The binder covers a largely nonpolar patch on a bacterial YybH family protein: an alanine-rich helical face, bordered by loops carrying charged side chains and by a stretch of strand.

Target sequence: MTEVFQRGDVDAVLSHYTEDAAVAFEPGKPVSGAAALRAGFEAFAAVTPVFHYDRGHDVMISGDVAVHIAPWTMTGTAPGGTAITEQGLSVATLRRQPDTTWKIAVDNPYGDHLLTAME

Starting nanobody (VHH): QVQLQESGGGLVQAGGSLRLSCAASGRTDSIKQTAWFRQTPGKEREFVAAIFFEFPMPLYADSVKGRLTISRGNAKNTVSLQMNVLKPDDTAVYYCAAGDSVNVNELDYWGQGTQVTVSS

Modelled complex:
Amino acid sequence: MTEVFQRGDVDAVLSHYTEDAAVAFEPGKPVSGAAALRAGFEAFAAVTPVFHYDRGHDVMISGDVAVHIAPWTMTGTAPGGTAITEQGLSVATLRRQPDTTWKIAVDNPYGDHLLTAME
Amino acid sequence: QVQLQESGGGLVQAGGSLRLSCAASGRTDSIKQTAWFRQTPGKEREFVAAIFFEFPMPLYADSVKGRLTISRGNAKNTVSLQMNVLKPDDTAVYYCAAGDSVNVNELDYWGQGTQVTVSS
Repeated sequence: MTEVFQRGDVDAVLSHYTEDAAVAFEPGKPVSGAAALRAGFEAFAAVTPVFHYDRGHDVMISGDVAVHIAPWTMTGTAPGGTAITEQGLSVATLRRQPDTTWKIAVDNPYGDHLLTAME
Repeated sequence: QVQLQESGGGLVQAGGSLRLSCAASGRTDSIKQTAWFRQTPGKEREFVAAIFFEFPMPLYADSVKGRLTISRGNAKNTVSLQMNVLKPDDTAVYYCAAGDSVNVNELDYWGQGTQVTVSS
């Protein structure tokens, strides 16, 4: 995951998504469309993020639909060596493609946000 | 080509709040992000927060997360930094910057700065 966010790897990141994919770069605010997704991934890549999935993941599959759930943490560096950290619960919905590969159709990195918003 | 003007700085007691504004003028159609930096004498400018106009994904330095909020302002071509629960360590000159790319390391335009002073 970390290497795919290098500047030259944004095309590789996008290749894992369906053409109509939606990504929630901010809790509860998904965006779609190739230009918006590319811009969001390029902004992430600029802070050279390192993702950790130390707590494992769940994958649930039914036919052509799958759900992937994983807690994650991220560390990145902004100008001047400034630390940026994030964490969340990734809840992603995948769809089997005609070529039998799986691609992400809905990517929600903040799957726990309604629980945290109730505090 | 693009001019940035900060406003809203001042003196506030610890625990208080301020709202900074950044107004952009000139040829603003190419701007893809607006960011805030801050600087104390003798130190390099420090990233504070950034907002991107093509997608809703603000970035925050860890030192300000949860206390400062970057957002689009109500007026056209403005960006705001709401600063809550201010600490003496937040004392600095705050600069607005803008870029023609989404890369927070590539900021093309800079404002003059506005002083924020937080007393104990």

All structures here are generated by a model, and all effects on binding are predicted from them rather than measured. Numbering is sequential along each chain and follows no antibody scheme. Each round alters the baseline, the best design so far.

## Round 1: F52W, F55I, G99A

The binder's CDR2 residue Phe52 rests on target Ala43, Phe55 lies across Ala39, Gly40 and Ala43, and CDR3's Gly99 has no steady contact. What follows from substituting all three?

The variant ranks far lower, and the model cannot place it reliably. Tryptophan may crowd the helix, but no substitution can be singled out.

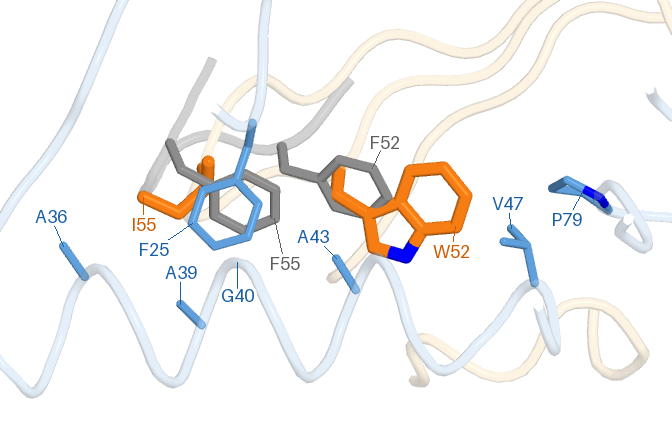
F55I and F52W near target Ala39, Gly40 and Ala43, with old side chains gray, new ones orange and target residues blue. These views use one predicted model apiece and draw its polar contacts as dashes; the text goes by what most predictions agree on, which may be fewer bonds.

## Round 2: F55Y, V104I

The binder's Phe55 covers the target helix, while Val104 in CDR3 touches target Pro79. Is there room for an added hydroxyl on one and an extra carbon on the other?

The pair is predicted to be very damaging. No dependable pose emerges, though a hydroxyl could be hard to satisfy on such a nonpolar surface.

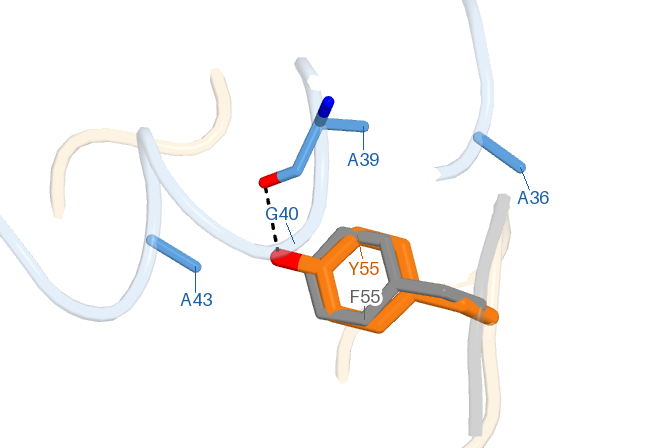
F55Y beside target Ala36, Ala39, Gly40 and Ala43.

## Round 3: F55R, V102L

Both the binder's Phe55 and its Val102 touch target Ala39 and Ala43, and Val102 also reaches Glu42. How do arginine and leucine compare?

They rank far worse, leaving the docking uncertain. Burying a charge against alanines would be costly, although leucine's larger size may also matter.

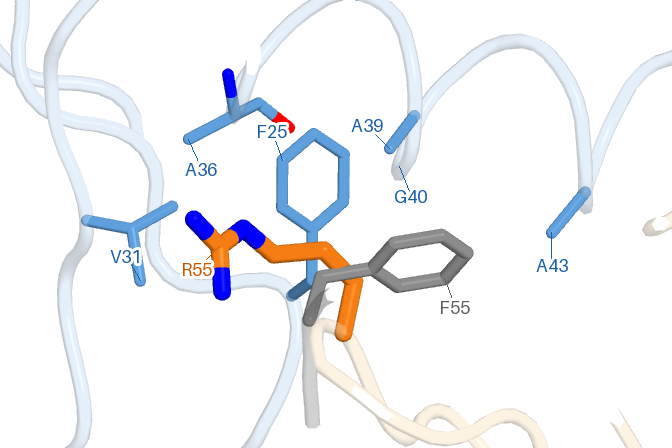
F55R near target Ala39, Gly40 and Ala43.

## Round 4: M57L, N103V

The binder's Met57 nestles against target Phe25, Ala43 and Phe44, and Asn103 touches Ala46. What do branched hydrophobic replacements do?

This variant is expected to be a much weaker binder. Without a trustworthy pose, contacts cannot show which substitution is responsible.

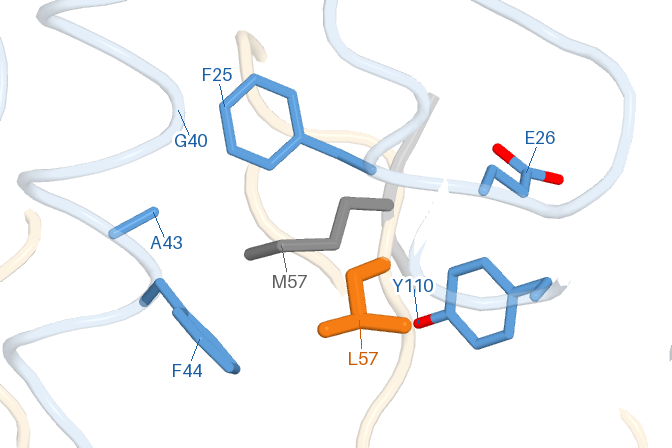
M57L among target Phe25, Ala43 and Phe44.

## Round 5: F55I, V104I

The binder's Phe55 sits on target Ala39, Gly40 and Ala43, and Val104 on Pro79. What if both become isoleucine?

The design ranks higher and becomes the baseline. Ile55 trades Ala43 for Ala36, while Ile104 adds Val47 and Ala78 to its Pro79 contact. Better nonpolar fit is a plausible reason, with the credit undivided. Since both substitutions appeared earlier, those setbacks probably depended on their companions.

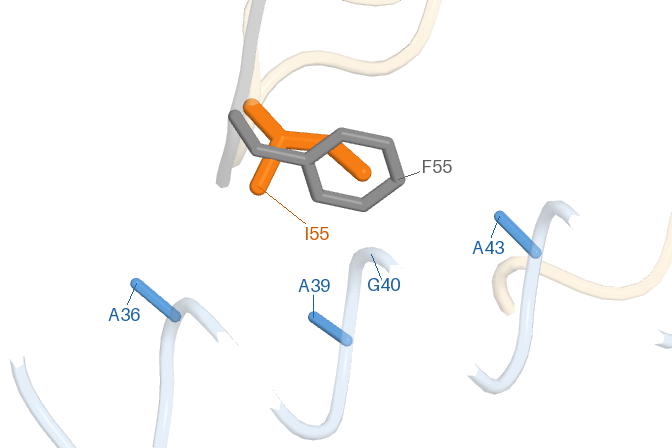
F55I against target Ala36, Ala39, Gly40 and Ala43.

## Round 6: I55L

The binder's Ile55 touches target Ala36, Ala39 and Gly40. Can its isomer leucine take over?

The modelled interaction gets much weaker. Leu55 keeps Ala39 and Gly40 but misses Ala36 here. With size and hydrophobicity alike, shape probably decides: isoleucine branches nearer the backbone, which may suit this shallow surface.

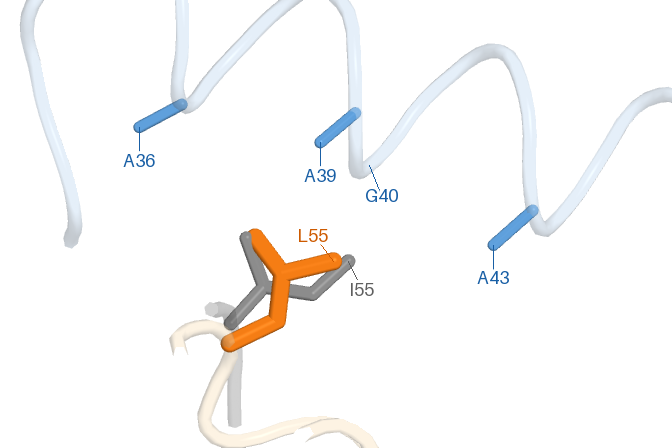
I55L beside target Ala36, Ala39 and Gly40.

## Round 7: F52W, L59T, V102P

The binder's Phe52 contacts target Ala43, Leu59 grazes Val47, and Val102 lies on Glu42 and Ala43. How does this combination fare?

It ranks far lower, with no convincing placement. Tryptophan is again a suspect, but proline could distort CDR3, and threonine's effect is unknown.

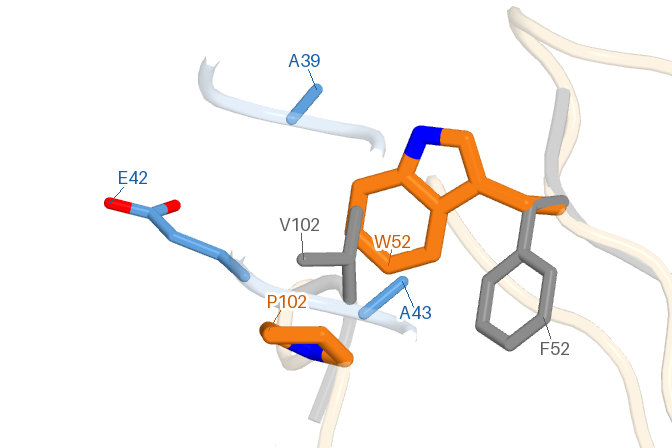
V102P and F52W, laid onto the earlier design's pose, near target Ala39, Glu42 and Ala43.

## Round 8: P58T

The binder's Pro58, in CDR2, leans on target Glu26. What does threonine make of this acidic neighbour?

The substitution is predicted to be advantageous and joins the baseline. Thr58 hydrogen-bonds to Glu26 through both backbone and side chain. Proline has neither a backbone NH nor a hydroxyl, so these donors probably explain the gain, outweighing the loss of Pro56's backbone bond to Glu26.

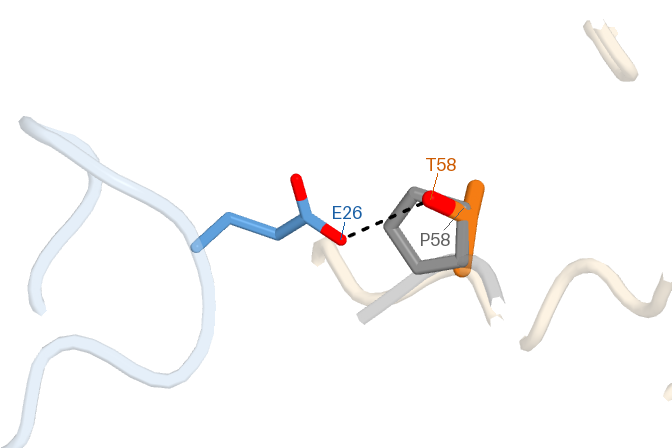
P58T next to target Glu26.

## Round 9: T58A, N103D, I104F

The binder's Thr58 bonds to target Glu26, Asn103 touches Ala46, and Ile104 meets Val47, Ala78 and Pro79. What happens when all three change?

The design ranks far worse. Ala58 keeps only the backbone bond, Asp103 hardly reaches Ala46, and Phe104 retains isoleucine's partners. Binder Asn105 also loses its hydrogen bond to the Ala46 backbone. The lost bonds may outweigh new packing by binder Glu54 on Ala39 and Ile55 on Phe25.

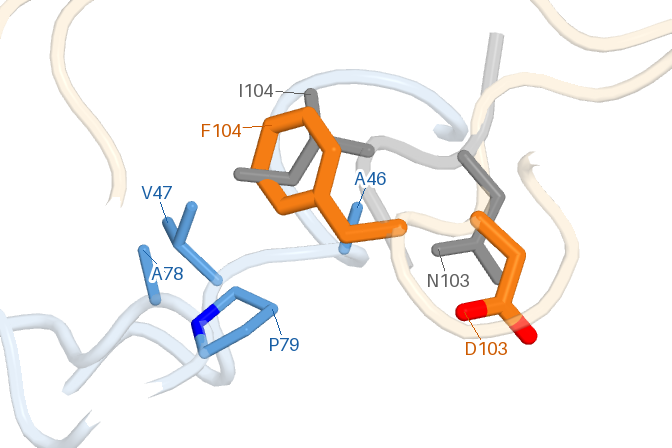
I104F and N103D near target Ala46, Val47, Ala78 and Pro79.

## Round 10: T58H, I104Y

How do aromatic rings perform where the binder's Thr58 bonds to target Glu26 and its Ile104 contacts Val47, Ala78 and Pro79?

A much weaker binder is expected. His58 preserves the Glu26 bonds and binder Phe47 gains a backbone bond to Thr82, but Tyr104 misses Ala78. Binder Phe37, Met57 and Asn103 lose Pro79, Phe25 and Ala46 respectively, suggesting that the added bulk shifts the interface.

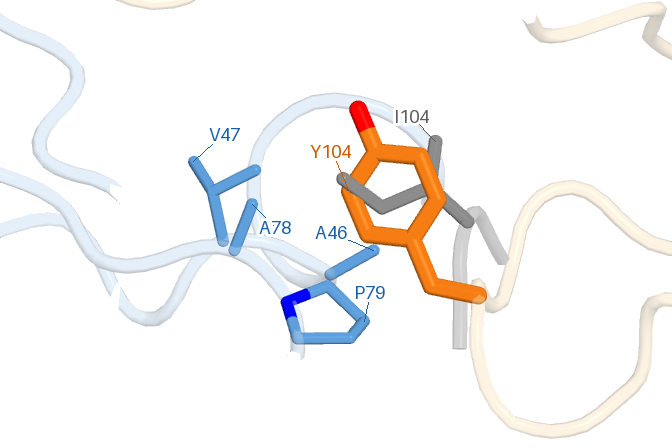
I104Y beside target Val47, Ala78 and Pro79.

## Round 11: D108G

The binder's Asp108, late in CDR3, makes no lasting contact with the target. Does removing its side chain matter?

The change is predicted to be tolerated, with about the same rank, and the baseline stays. Gly108 makes no steady contact either, so the charge seems dispensable.

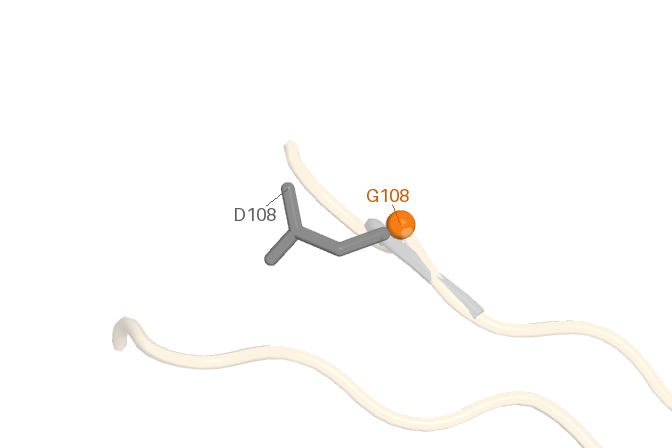
D108G, with no target residue close enough to draw.

## Round 12: I31L, Q33A, F53L

The binder's Ile31 and Gln33 in CDR1 and Phe53 in CDR2 all lack steady target contacts. What comes of changing them together?

The modelled interaction gets stronger, and all three enter the baseline. The new residues make no steady contacts, and Ile104 even loses Val47 and Ala78. Contacts do not explain the gain, which might come from how the loops are supported.

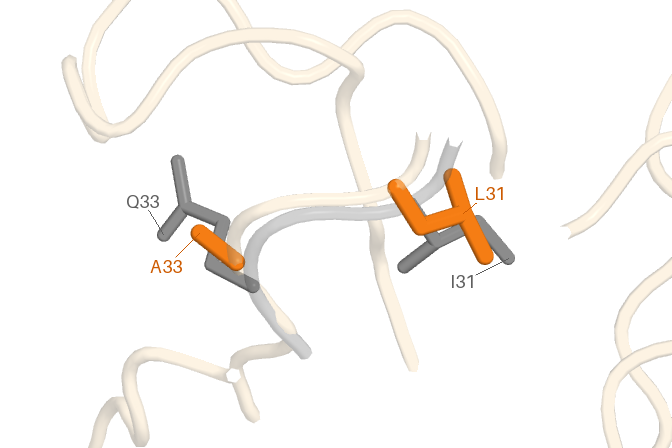
I31L and Q33A, with no target residue near enough to show.

## Round 13: P56R, N103S

The binder's Pro56 rests on target Lys29 and Val31, and Asn103 on Ala46. How do arginine and serine compare?

They rank lower. Arg56 keeps proline's partners and Ile104 regains Ala78, but Ser103 only brushes Ala46. Lost loop rigidity, a positive charge near Lys29 or serine's short reach could each contribute.

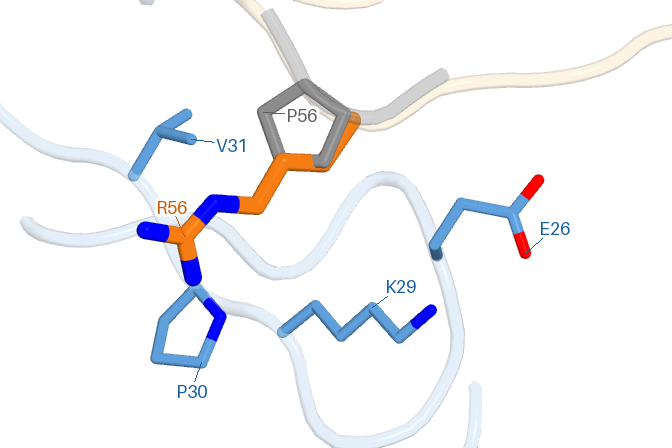
P56R near target Glu26, Lys29 and Val31.

## Round 14: P56A, I104P

The binder's Pro56 contacts target Lys29 and Val31, and Ile104 contacts Pro79. What if one loop gives up a proline while the other acquires one?

The exchange is predicted to be highly damaging. Ala56 loses both partners and merely grazes Glu26, while Pro104 stays on Pro79. Despite some new packing elsewhere, binder Val102 leaves Ala39 and Asn105 loses its bond to Ala46. Both loops may have changed shape.

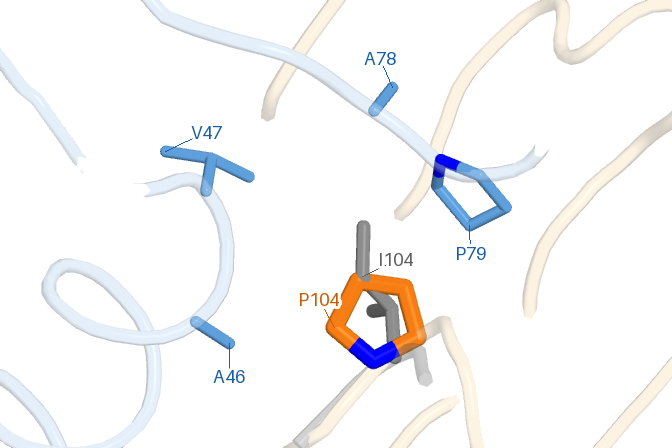
I104P near target Ala46, Val47, Ala78 and Pro79.

## Round 15: I55L, P56V, M57Y

The binder's Ile55 touches target Ala36 and Ala39, Pro56 touches Lys29 and Val31, and Met57 touches Phe25, Ala43 and Phe44. What does rebuilding this stretch do?

The result ranks far worse. Leu55 holds isoleucine's partners this time, Val56 only skims Glu26 and Lys29, and Tyr57 adds Glu26. Leucine was already costly alone, and losing proline's packing may compound that.

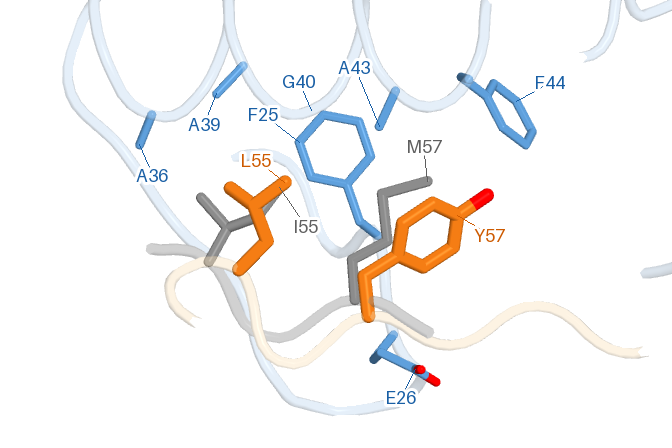
M57Y and I55L near target Phe25, Ala36, Ala39, Ala43 and Phe44.

## Round 16: I55M, T58D

The binder's Ile55 lies on target Ala36 and Ala39, and Thr58 bonds to Glu26. How do methionine and aspartate fare?

The modelled interaction gets weaker. Met55 leaves Ala36 and contacts Phe25, Ala39 and Gly40, while Pro56 picks up Glu26. Asp58 replaces threonine's hydrogen bonds with a negative charge close to Glu26, so repulsion is a likely contributor.

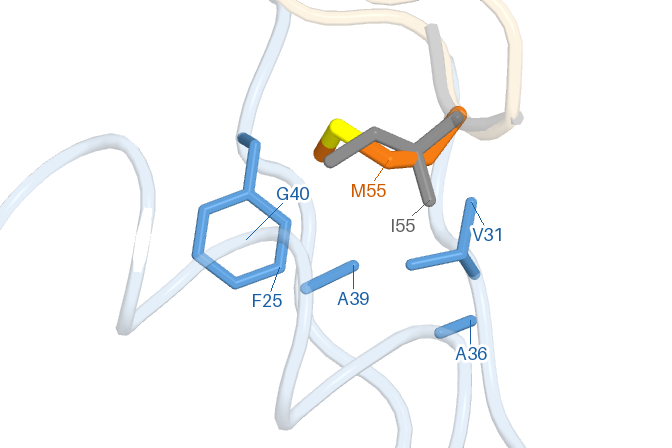
I55M among target Phe25, Ala36, Ala39 and Gly40.

## Round 17: I55L, L59I, I104Q

The binder's Ile55 contacts target Ala36 and Ala39, Leu59 lightly touches Val47 and Ile84, and Ile104 sits on Pro79. What follows from two isomer swaps and a polar amide?

The variant ranks far lower and cannot be docked with confidence. Leu55 is a likely cause, and glutamine may be a poor partner for Pro79.

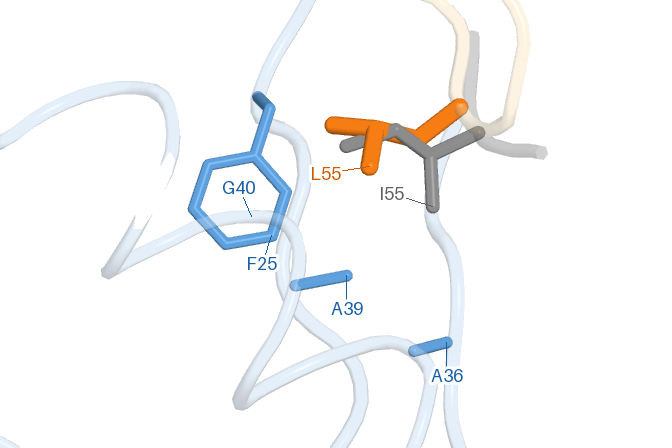
I55L near target Phe25, Ala36, Ala39 and Gly40.

## Round 18: M57L

The binder's Met57 fits against target Phe25, Ala43 and Phe44. What does leucine do alone?

It ranks about the same and is not adopted. Leu57 loses Ala43, and binder Val102 loses Ala39, but both target phenylalanines stay in contact, which may be what counts. This points toward N103V in round 4, although the baseline then was different.

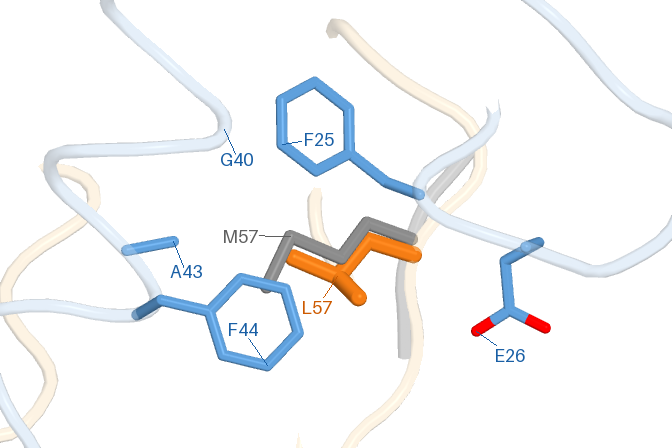
M57L beside target Phe25, Ala43 and Phe44.

## Round 19: I104V

The binder's Ile104 touches target Pro79. What does restoring the original valine do?

The modelled interaction is essentially unchanged, so isoleucine stays. Val104 still reaches Pro79, making the extra carbon seem unnecessary here and hinting that F55I drove the gain in round 5.

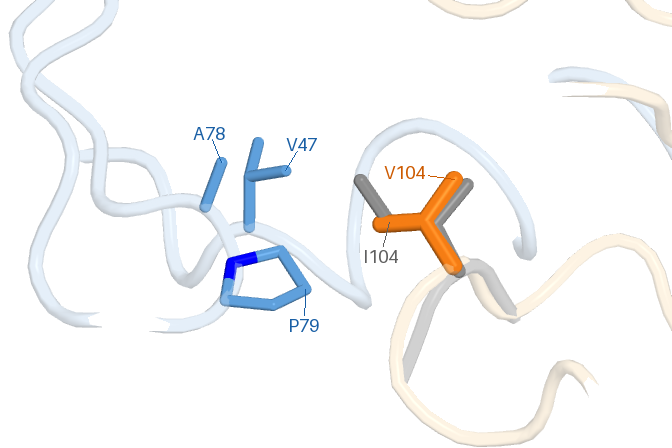
I104V near target Val47, Ala78 and Pro79.

## The resulting design

The best design comes from round 12 and carries I31L, Q33A, F53L, F55I, P58T and V104I. It ranks far higher than the start, and its predicted interface is confident.

Final sequence: QVQLQESGGGLVQAGGSLRLSCAASGRTDSLKATAWFRQTPGKEREFVAAIFLEIPMTLYADSVKGRLTISRGNAKNTVSLQMNVLKPDDTAVYYCAAGDSVNINELDYWGQGTQVTVSS

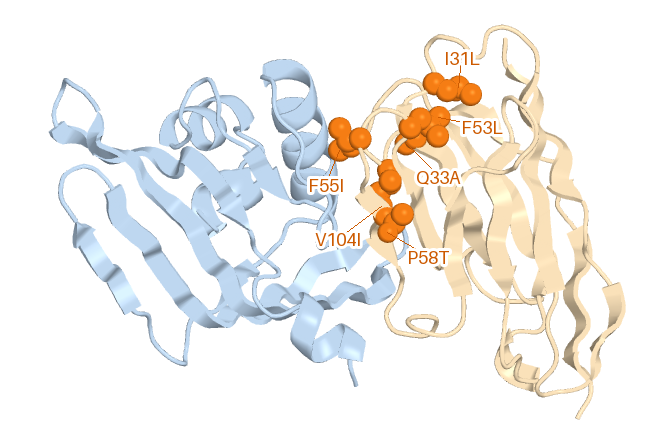
The whole final complex, with the target pale blue, the binder pale orange and side chains that differ from the start as orange spheres.

## What this target wants

The predictions favor close nonpolar packing on the target helix and its neighbours. Binder position 55 does best as isoleucine, against target Ala36 and Ala39. Position 57 accepts methionine or leucine against Phe25 and Phe44, and position 104 takes isoleucine or valine against Pro79. Binder Phe52, Pro56, Val102 and Asn103 are worth keeping, though their replacements were tested only in combinations.

At the polar rim, the predictions favor threonine at binder position 58, donating hydrogen bonds to target Glu26. Binder Asn105 bonds to the Ala46 backbone. In the framework, Phe37 covers target Pro79, Phe47 meets Ala78, Thr82 and Ile84, Asp62 hydrogen-bonds to Ala83 and Thr85, and Lys65 forms a salt bridge with Glu86. These residues persist in the final interface but were never varied.

The clearest thing to avoid is leucine at binder position 55. With less certainty, the predictions also disfavor an acid at 58, tryptophan at 52, aromatic rings at 104 and new prolines in CDR3.